# Mutating a minibinder against an ABM domain-containing protein

The target is an ABM domain-containing protein. The site considered here spans a helical region and a neighboring strand, with a mixture of charged, polar and hydrophobic side chains.

Target sequence: MSQPFTAIATLIAKAGQQDTLEQHLRALVEPTRAEAGCGQYDLHQDLANPQAFYMIEQWSSDEALQAHDASAHIQNFRAKAGDFLEHFDLKRLRTVA

Starting minibinder, 63 residues long: NNLSLGGRRLKVMEQFDAYVAFMKLKEKSRKELKAEGFSEAETEEILAEMDAAFQARMEALTQ

Backbone model:
Amino acid sequence: MSQPFTAIATLIAKAGQQDTLEQHLRALVEPTRAEAGCGQYDLHQDLANPQAFYMIEQWSSDEALQAHDASAHIQNFRAKAGDFLEHFDLKRLRTVA
Amino acid sequence: NNLSLGGRRLKVMEQFDAYVAFMKLKEKSRKELKAEGFSEAETEEILAEMDAAFQARMEALTQ
């Protein structure tokens, strides 16, 4: 049975590009929160490393995350990401407590 | 032939492509398992093992 889940995306800016990365990530927040399967989409910056950002996400299903990955706003971000993004990682989590 | 310099790191576009491809593989696998008569519990267990293996591989390729 497909279950809602939490995901954490790690996005690390290239050196000196953290303000640019933040600007692009901020632009994703409201369009993503408007997606039918999105329960949470909150942007954070690491207190110890200003180049590191975390998106804390809740999705209703795998299909919802896949639709998000195909969305126009994500495709636009991906098309530009090579200029300012050094690292991307996504962890999908099972809530245990 | 790839020449490895300073480690084995995926470029960010390769990281995106890998995650997209994996999500498509998971969805295909979910449909196939259901069509083969696996229960929802069995399907989720298999997909969780696929998730763990993929996450471990991405971690190794981005260190």

All structures are computed, and every statement about binding is a prediction from a modeled interface, not a measurement. Each step makes one mutation in the parent, the best design so far. The starting design has no reliably modeled position on the target.

## Step 1: Val20 to Tyr

With Val20 changed to Tyr in the binder's first helix, engagement with the target likely remains steady. A small branched side chain becomes a large aromatic one, but neither version docks convincingly, so there are no contacts to compare. The parent is kept.

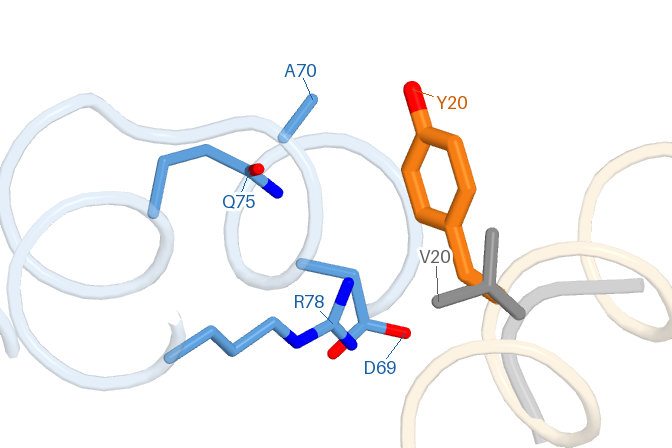
Val20 to Tyr, with the old side chain gray, the new one orange, and target Asp69, Ala70, Gln75 and Arg78 blue. These views use one predicted model apiece and draw its polar contacts as dashes; the text follows the consensus of the predictions, so the two can differ.

## Step 2: Arg30 to Pro

The complex bearing Arg30 to Pro is likely looser than the parent's, and the mutation is dropped. Neither design has a dependable pose. Proline lacks the backbone amide hydrogen that a helix uses for hydrogen bonding, so it may disturb helix 1.

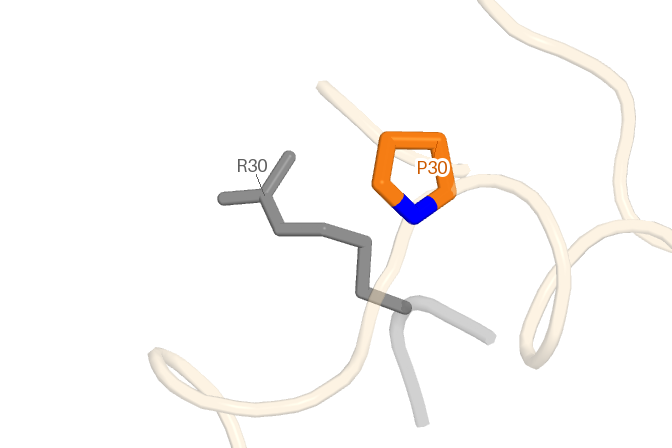
Arg30 to Pro, with the old binder laid onto the new pose and no target residue close enough to draw.

## Step 3: Asp51 to Tyr

If Asp51 in helix 2 becomes Tyr, the complex is expected to form less readily. A negative charge gives way to a bulky ring, but with both placements uncertain, contacts cannot explain the decline. Asp51 stays.

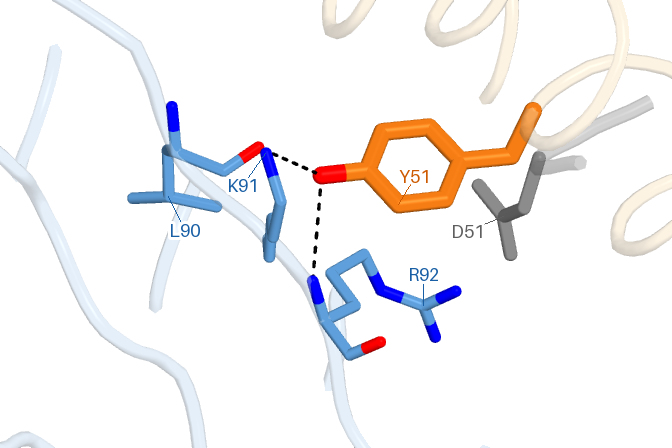
Asp51 to Tyr, with target Leu90, Lys91 and Arg92.

## Step 4: Tyr19 to Asn

The Tyr19 to Asn variant roughly matches the parent in predicted affinity. The binder can now be placed on the target, although this short amide on helix 1 only grazes target Phe88 and Leu90. The mutation is not carried forward.

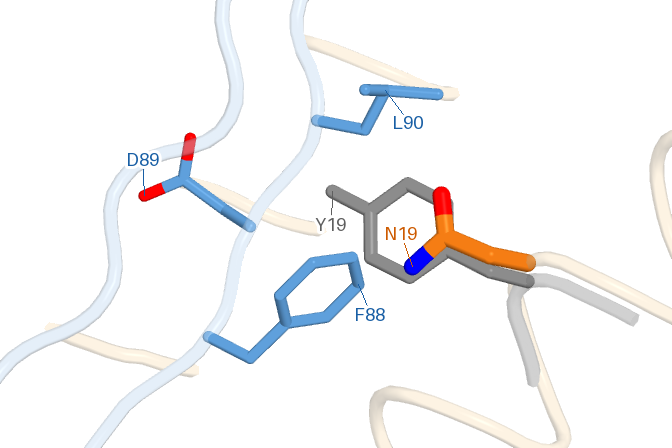
Tyr19 to Asn, with target Phe88, Asp89 and Leu90.

## Step 5: Arg9 to Tyr

For Arg9 to Tyr, predicted binding is essentially unaffected. Exchanging a positive charge for an aromatic ring in this binder loop leaves the pose unresolved, and the parent stands.

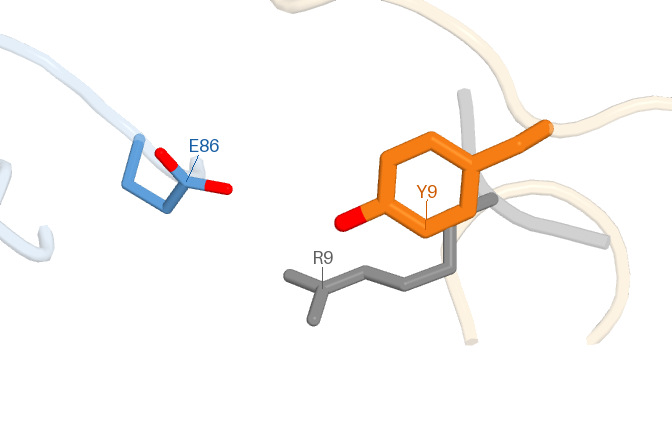
Arg9 to Tyr, with target Glu86.

## Step 6: Glu44 to Pro

Swapping Glu44 for Pro is predicted to leave a weaker binder, so Glu44 is retained. There are no trustworthy contacts to consult, but a proline within helix 2 could kink or destabilize it.

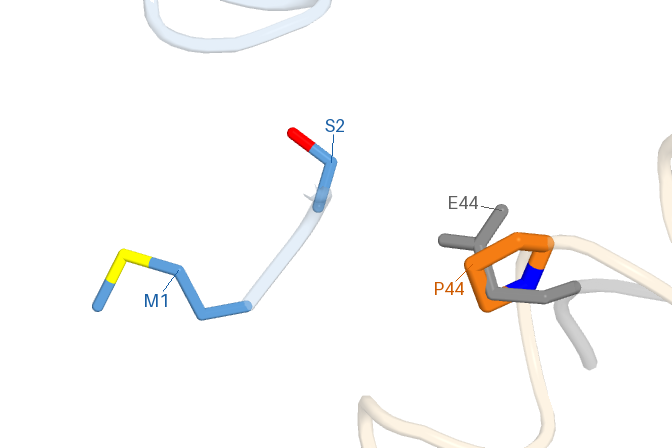
Glu44 to Pro, with target Met1 and Ser2.

## Step 7: Met23 to Trp

The Met23 to Trp variant likely engages the target about as well as the parent. Putting a large indole in place of a flexible side chain on helix 1 yields no settled pose. Met23 stays.

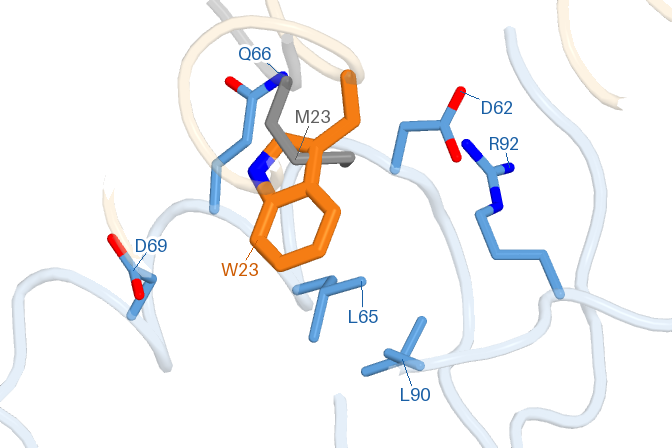
Met23 to Trp, with target Asp62, Leu65, Gln66, Asp69, Leu90 and Arg92.

## Step 8: Tyr19 to His

With Tyr19 changed to His, the complex is likely tighter than the parent's. The previously unplaced binder takes up a defined position, with His19 resting against Phe88 and Leu90 of the target strand.

Histidine's compact, polar ring may fit where tyrosine is too long, while offering more packing surface than asparagine. This variant becomes the parent.

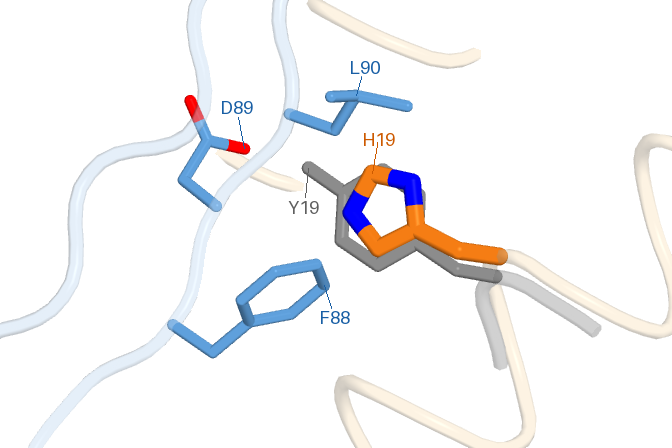
Tyr19 to His, with target Phe88, Asp89 and Leu90.

## Step 9: Leu3 to Lys

If Leu3 becomes Lys, the complex is expected to form about as readily. Neither side chain at this binder loop position keeps a lasting contact with the target, which probably explains the tolerance. The parent is unchanged.

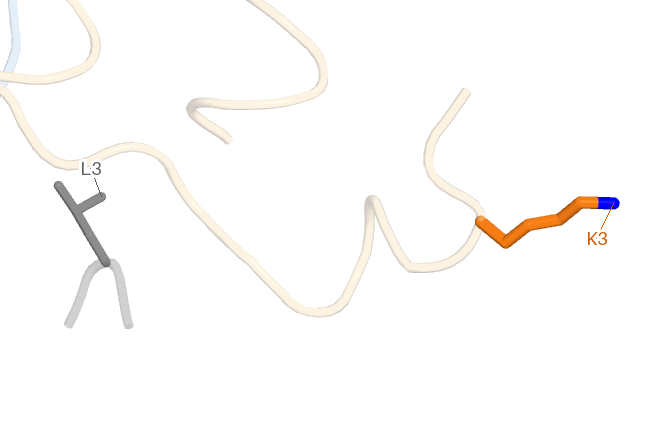
Leu3 to Lys, with the old binder laid onto the new pose and no target residue near enough to show.

## Step 10: Lys26 to Ile

Mutating Lys26 to Ile in helix 1 increases predicted affinity. The lysine forms a salt bridge with target Asp62 but also lies near the positive target Arg92. Isoleucine only brushes both, so relief of repulsion may outweigh the lost bridge.

Shifts elsewhere may contribute. Binder His19 gains packing and a hydrogen bond with target Asp89, and binder Glu27 meets target Asp62. Binder Gln15, Met23 and Gln55 lose their packing against target Phe88, Asp62 and Lys91, respectively. Ile26 is carried forward.

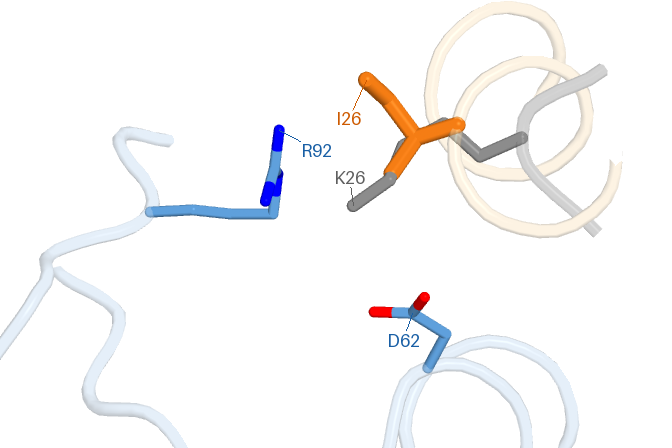
Lys26 to Ile, with target Asp62 and Arg92.

## Step 11: Arg30 to Ala

With Arg30 changed to Ala, predicted binding suffers. The arginine lies against target Ser2 and forms a salt bridge with target Asp62, whereas alanine holds no steady contact. Binder Glu27 also leaves Asp62, and binder Lys31 loses its salt bridge to target Glu63.

Arg30, like the earlier Lys26, sits near target Arg92, but here the favorable contacts appear worth that cost. Arg30 stays.

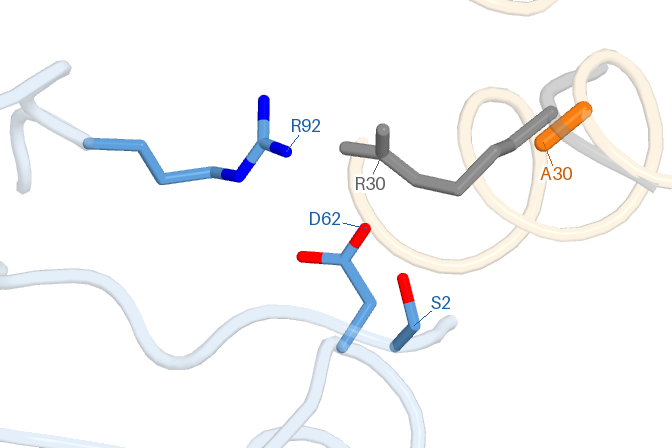
Arg30 to Ala, with target Ser2, Asp62 and Arg92.

## Step 12: Phe16 to Ile

Replacing Phe16 with Ile in helix 1 is predicted to give a stronger binder. Phenylalanine touches target Phe77, Arg78, Leu85 and Phe88. Isoleucine keeps only Arg78 and Phe88, while binder Gln15 gains a hydrogen bond to target His87.

The smaller hydrophobic side chain may let the helix sit better against the strand, so touching more residues need not mean a better fit. Ile16 joins the parent.

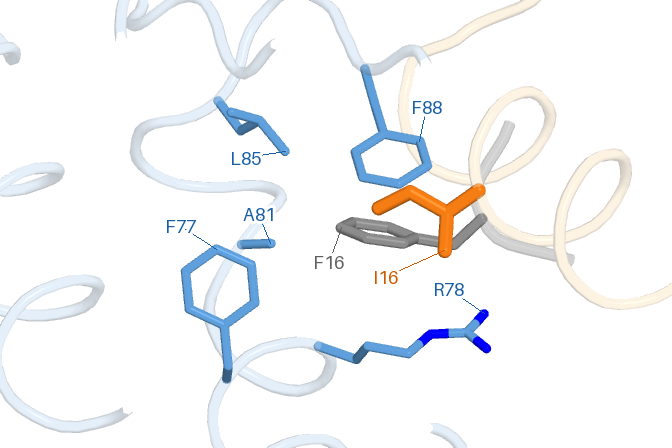
Phe16 to Ile, with target Phe77, Arg78, Ala81, Leu85 and Phe88.

## Step 13: Gln55 to Asn

When Gln55 in helix 2 becomes Asn, engagement likely holds steady. Glutamine hydrogen-bonds to the backbone of target Leu90, while the shorter asparagine only skims Leu90 and Lys91. That bond seems to add little, perhaps because water can replace it. The parent keeps Gln55.

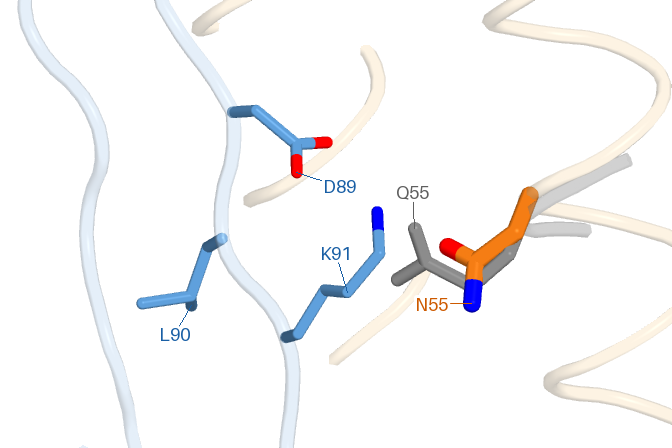
Gln55 to Asn, with target Asp89, Leu90 and Lys91.

## Step 14: Ile26 to Lys

The complex bearing Ile26 to Lys is likely far looser than the parent's. In place of isoleucine's light contacts, lysine restores both the salt bridge to target Asp62 and the like-charge approach to target Arg92.

Binder Glu27 now lies near the similarly negative Asp62. Binder Lys31 loses its bridge to target Glu63, and binder Gln55 its bond to the target Leu90 backbone. Renewed packing of binder Met23 on Asp62 and Gln55 on target Lys91 apparently cannot compensate. The result supports the reading of step 10, and Ile26 stays.

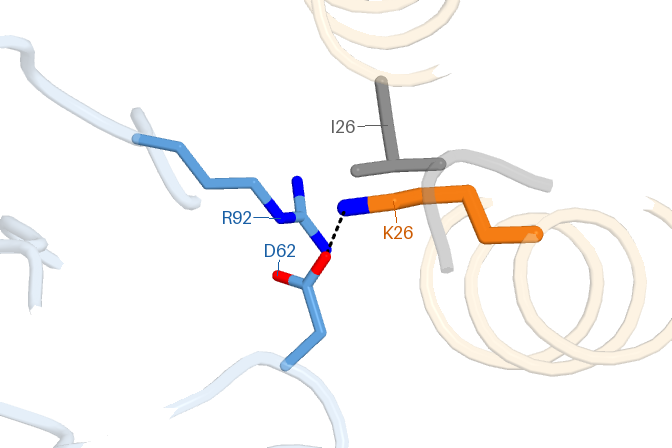
Ile26 to Lys, with target Asp62 and Arg92.

## Step 15: Val12 to Phe

For Val12 to Phe, predicted binding suffers greatly. Valine on helix 1 nestles against target Leu85, Glu86 and His87, but with phenylalanine the binder can no longer be placed reliably. The ring is probably too large for this space, and Val12 is retained.

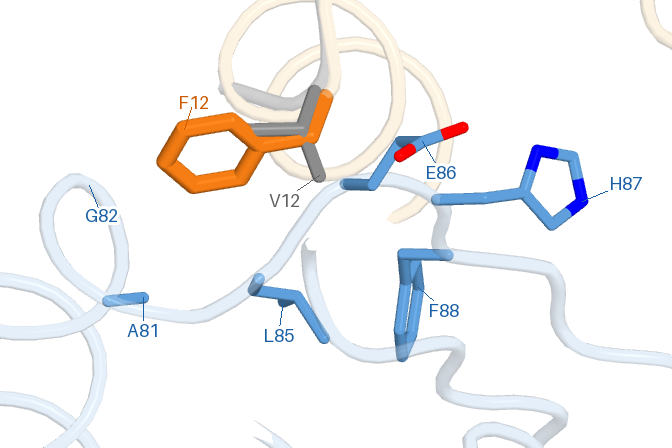
Val12 to Phe, with target Ala81, Gly82, Leu85, Glu86, His87 and Phe88.

## Step 16: Glu27 to Val

Swapping Glu27 for Val in helix 1 is expected to make a stronger binder. Glutamate lies against target Asp62, Glu63 and Gln66 and hydrogen-bonds to Gln66, but brings its negative charge close to Glu63. Valine keeps the packing with neither the bond nor the charge.

Binder Met23 and Ile26 also settle against Asp62, although binder Lys31 loses its bridge to Glu63. Less repulsion and closer packing plausibly outweigh the lost polar contacts. This variant becomes the parent.

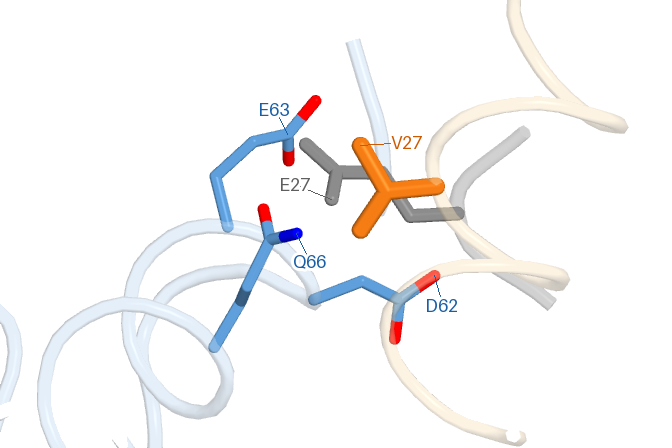
Glu27 to Val, with target Asp62, Glu63 and Gln66.

## Step 17: Gln15 to Met

If Gln15 in helix 1 becomes Met, engagement likely remains much the same. Glutamine hydrogen-bonds to target His87 and the backbone of target Phe88, whereas methionine packs against both residues. Nonpolar contact seems to make up for the bonds, and the parent is kept.

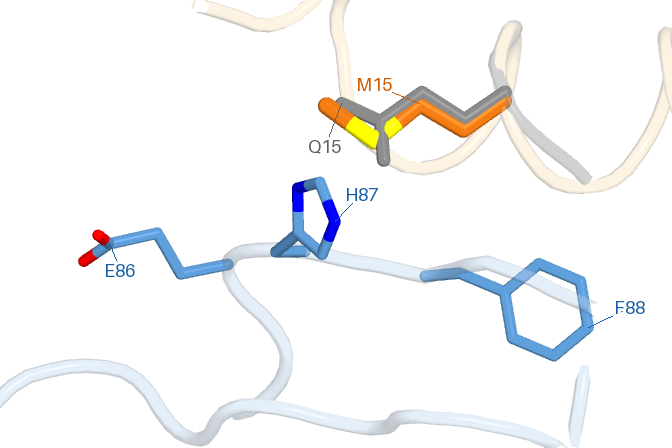
Gln15 to Met, with target Glu86, His87 and Phe88.

## The final design: Phe16 to Ile, Tyr19 to His, Lys26 to Ile and Glu27 to Val

The best design is the variant from step 16, which carries these four mutations in helix 1. It has a confidently modeled interface and is predicted to bind far better than the start.

Final sequence: NNLSLGGRRLKVMEQIDAHVAFMKLIVKSRKELKAEGFSEAETEEILAEMDAAFQARMEALTQ

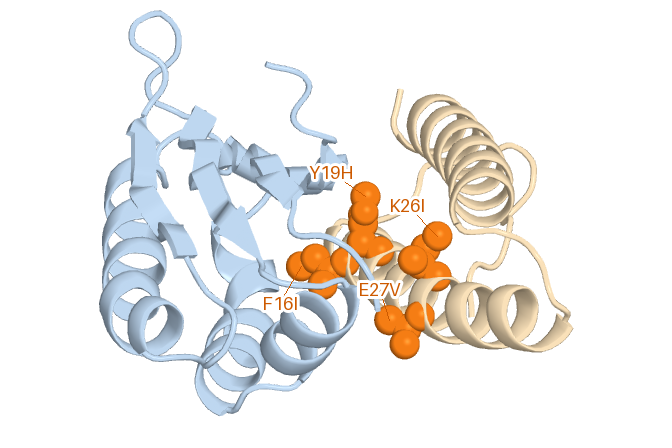
The final complex, with the target pale blue, the binder pale orange and the side chains that differ from the start as orange spheres.

## What this target wants from a binder

The predictions favor an interface carried mainly by helix 1, with modestly sized side chains facing target Leu85 to Leu90. These are a small hydrophobic residue at binder position 12, isoleucine over phenylalanine at 16, and histidine at 19, which both packs and hydrogen-bonds. Position 15 accepts glutamine or methionine.

Near target Asp62, Glu63 and Arg92, the predictions favor uncharged, branched side chains at binder positions 26 and 27, with Arg30 supplying the salt bridge to Asp62 and Met23 packing alongside. The final model also pairs binder Asp17 with target Arg78 and binder Asp51 with target Arg92, although no step isolates the value of these bridges.

The changes to avoid are large aromatic rings at binder positions 12, 16 and 19, lysine at 26, glutamate at 27, alanine at 30, tyrosine at 51, and proline at the helical positions 30 and 44. Because opposite charges lie close together on this target, each charged binder residue is best judged by all its neighbors, including those that repel it.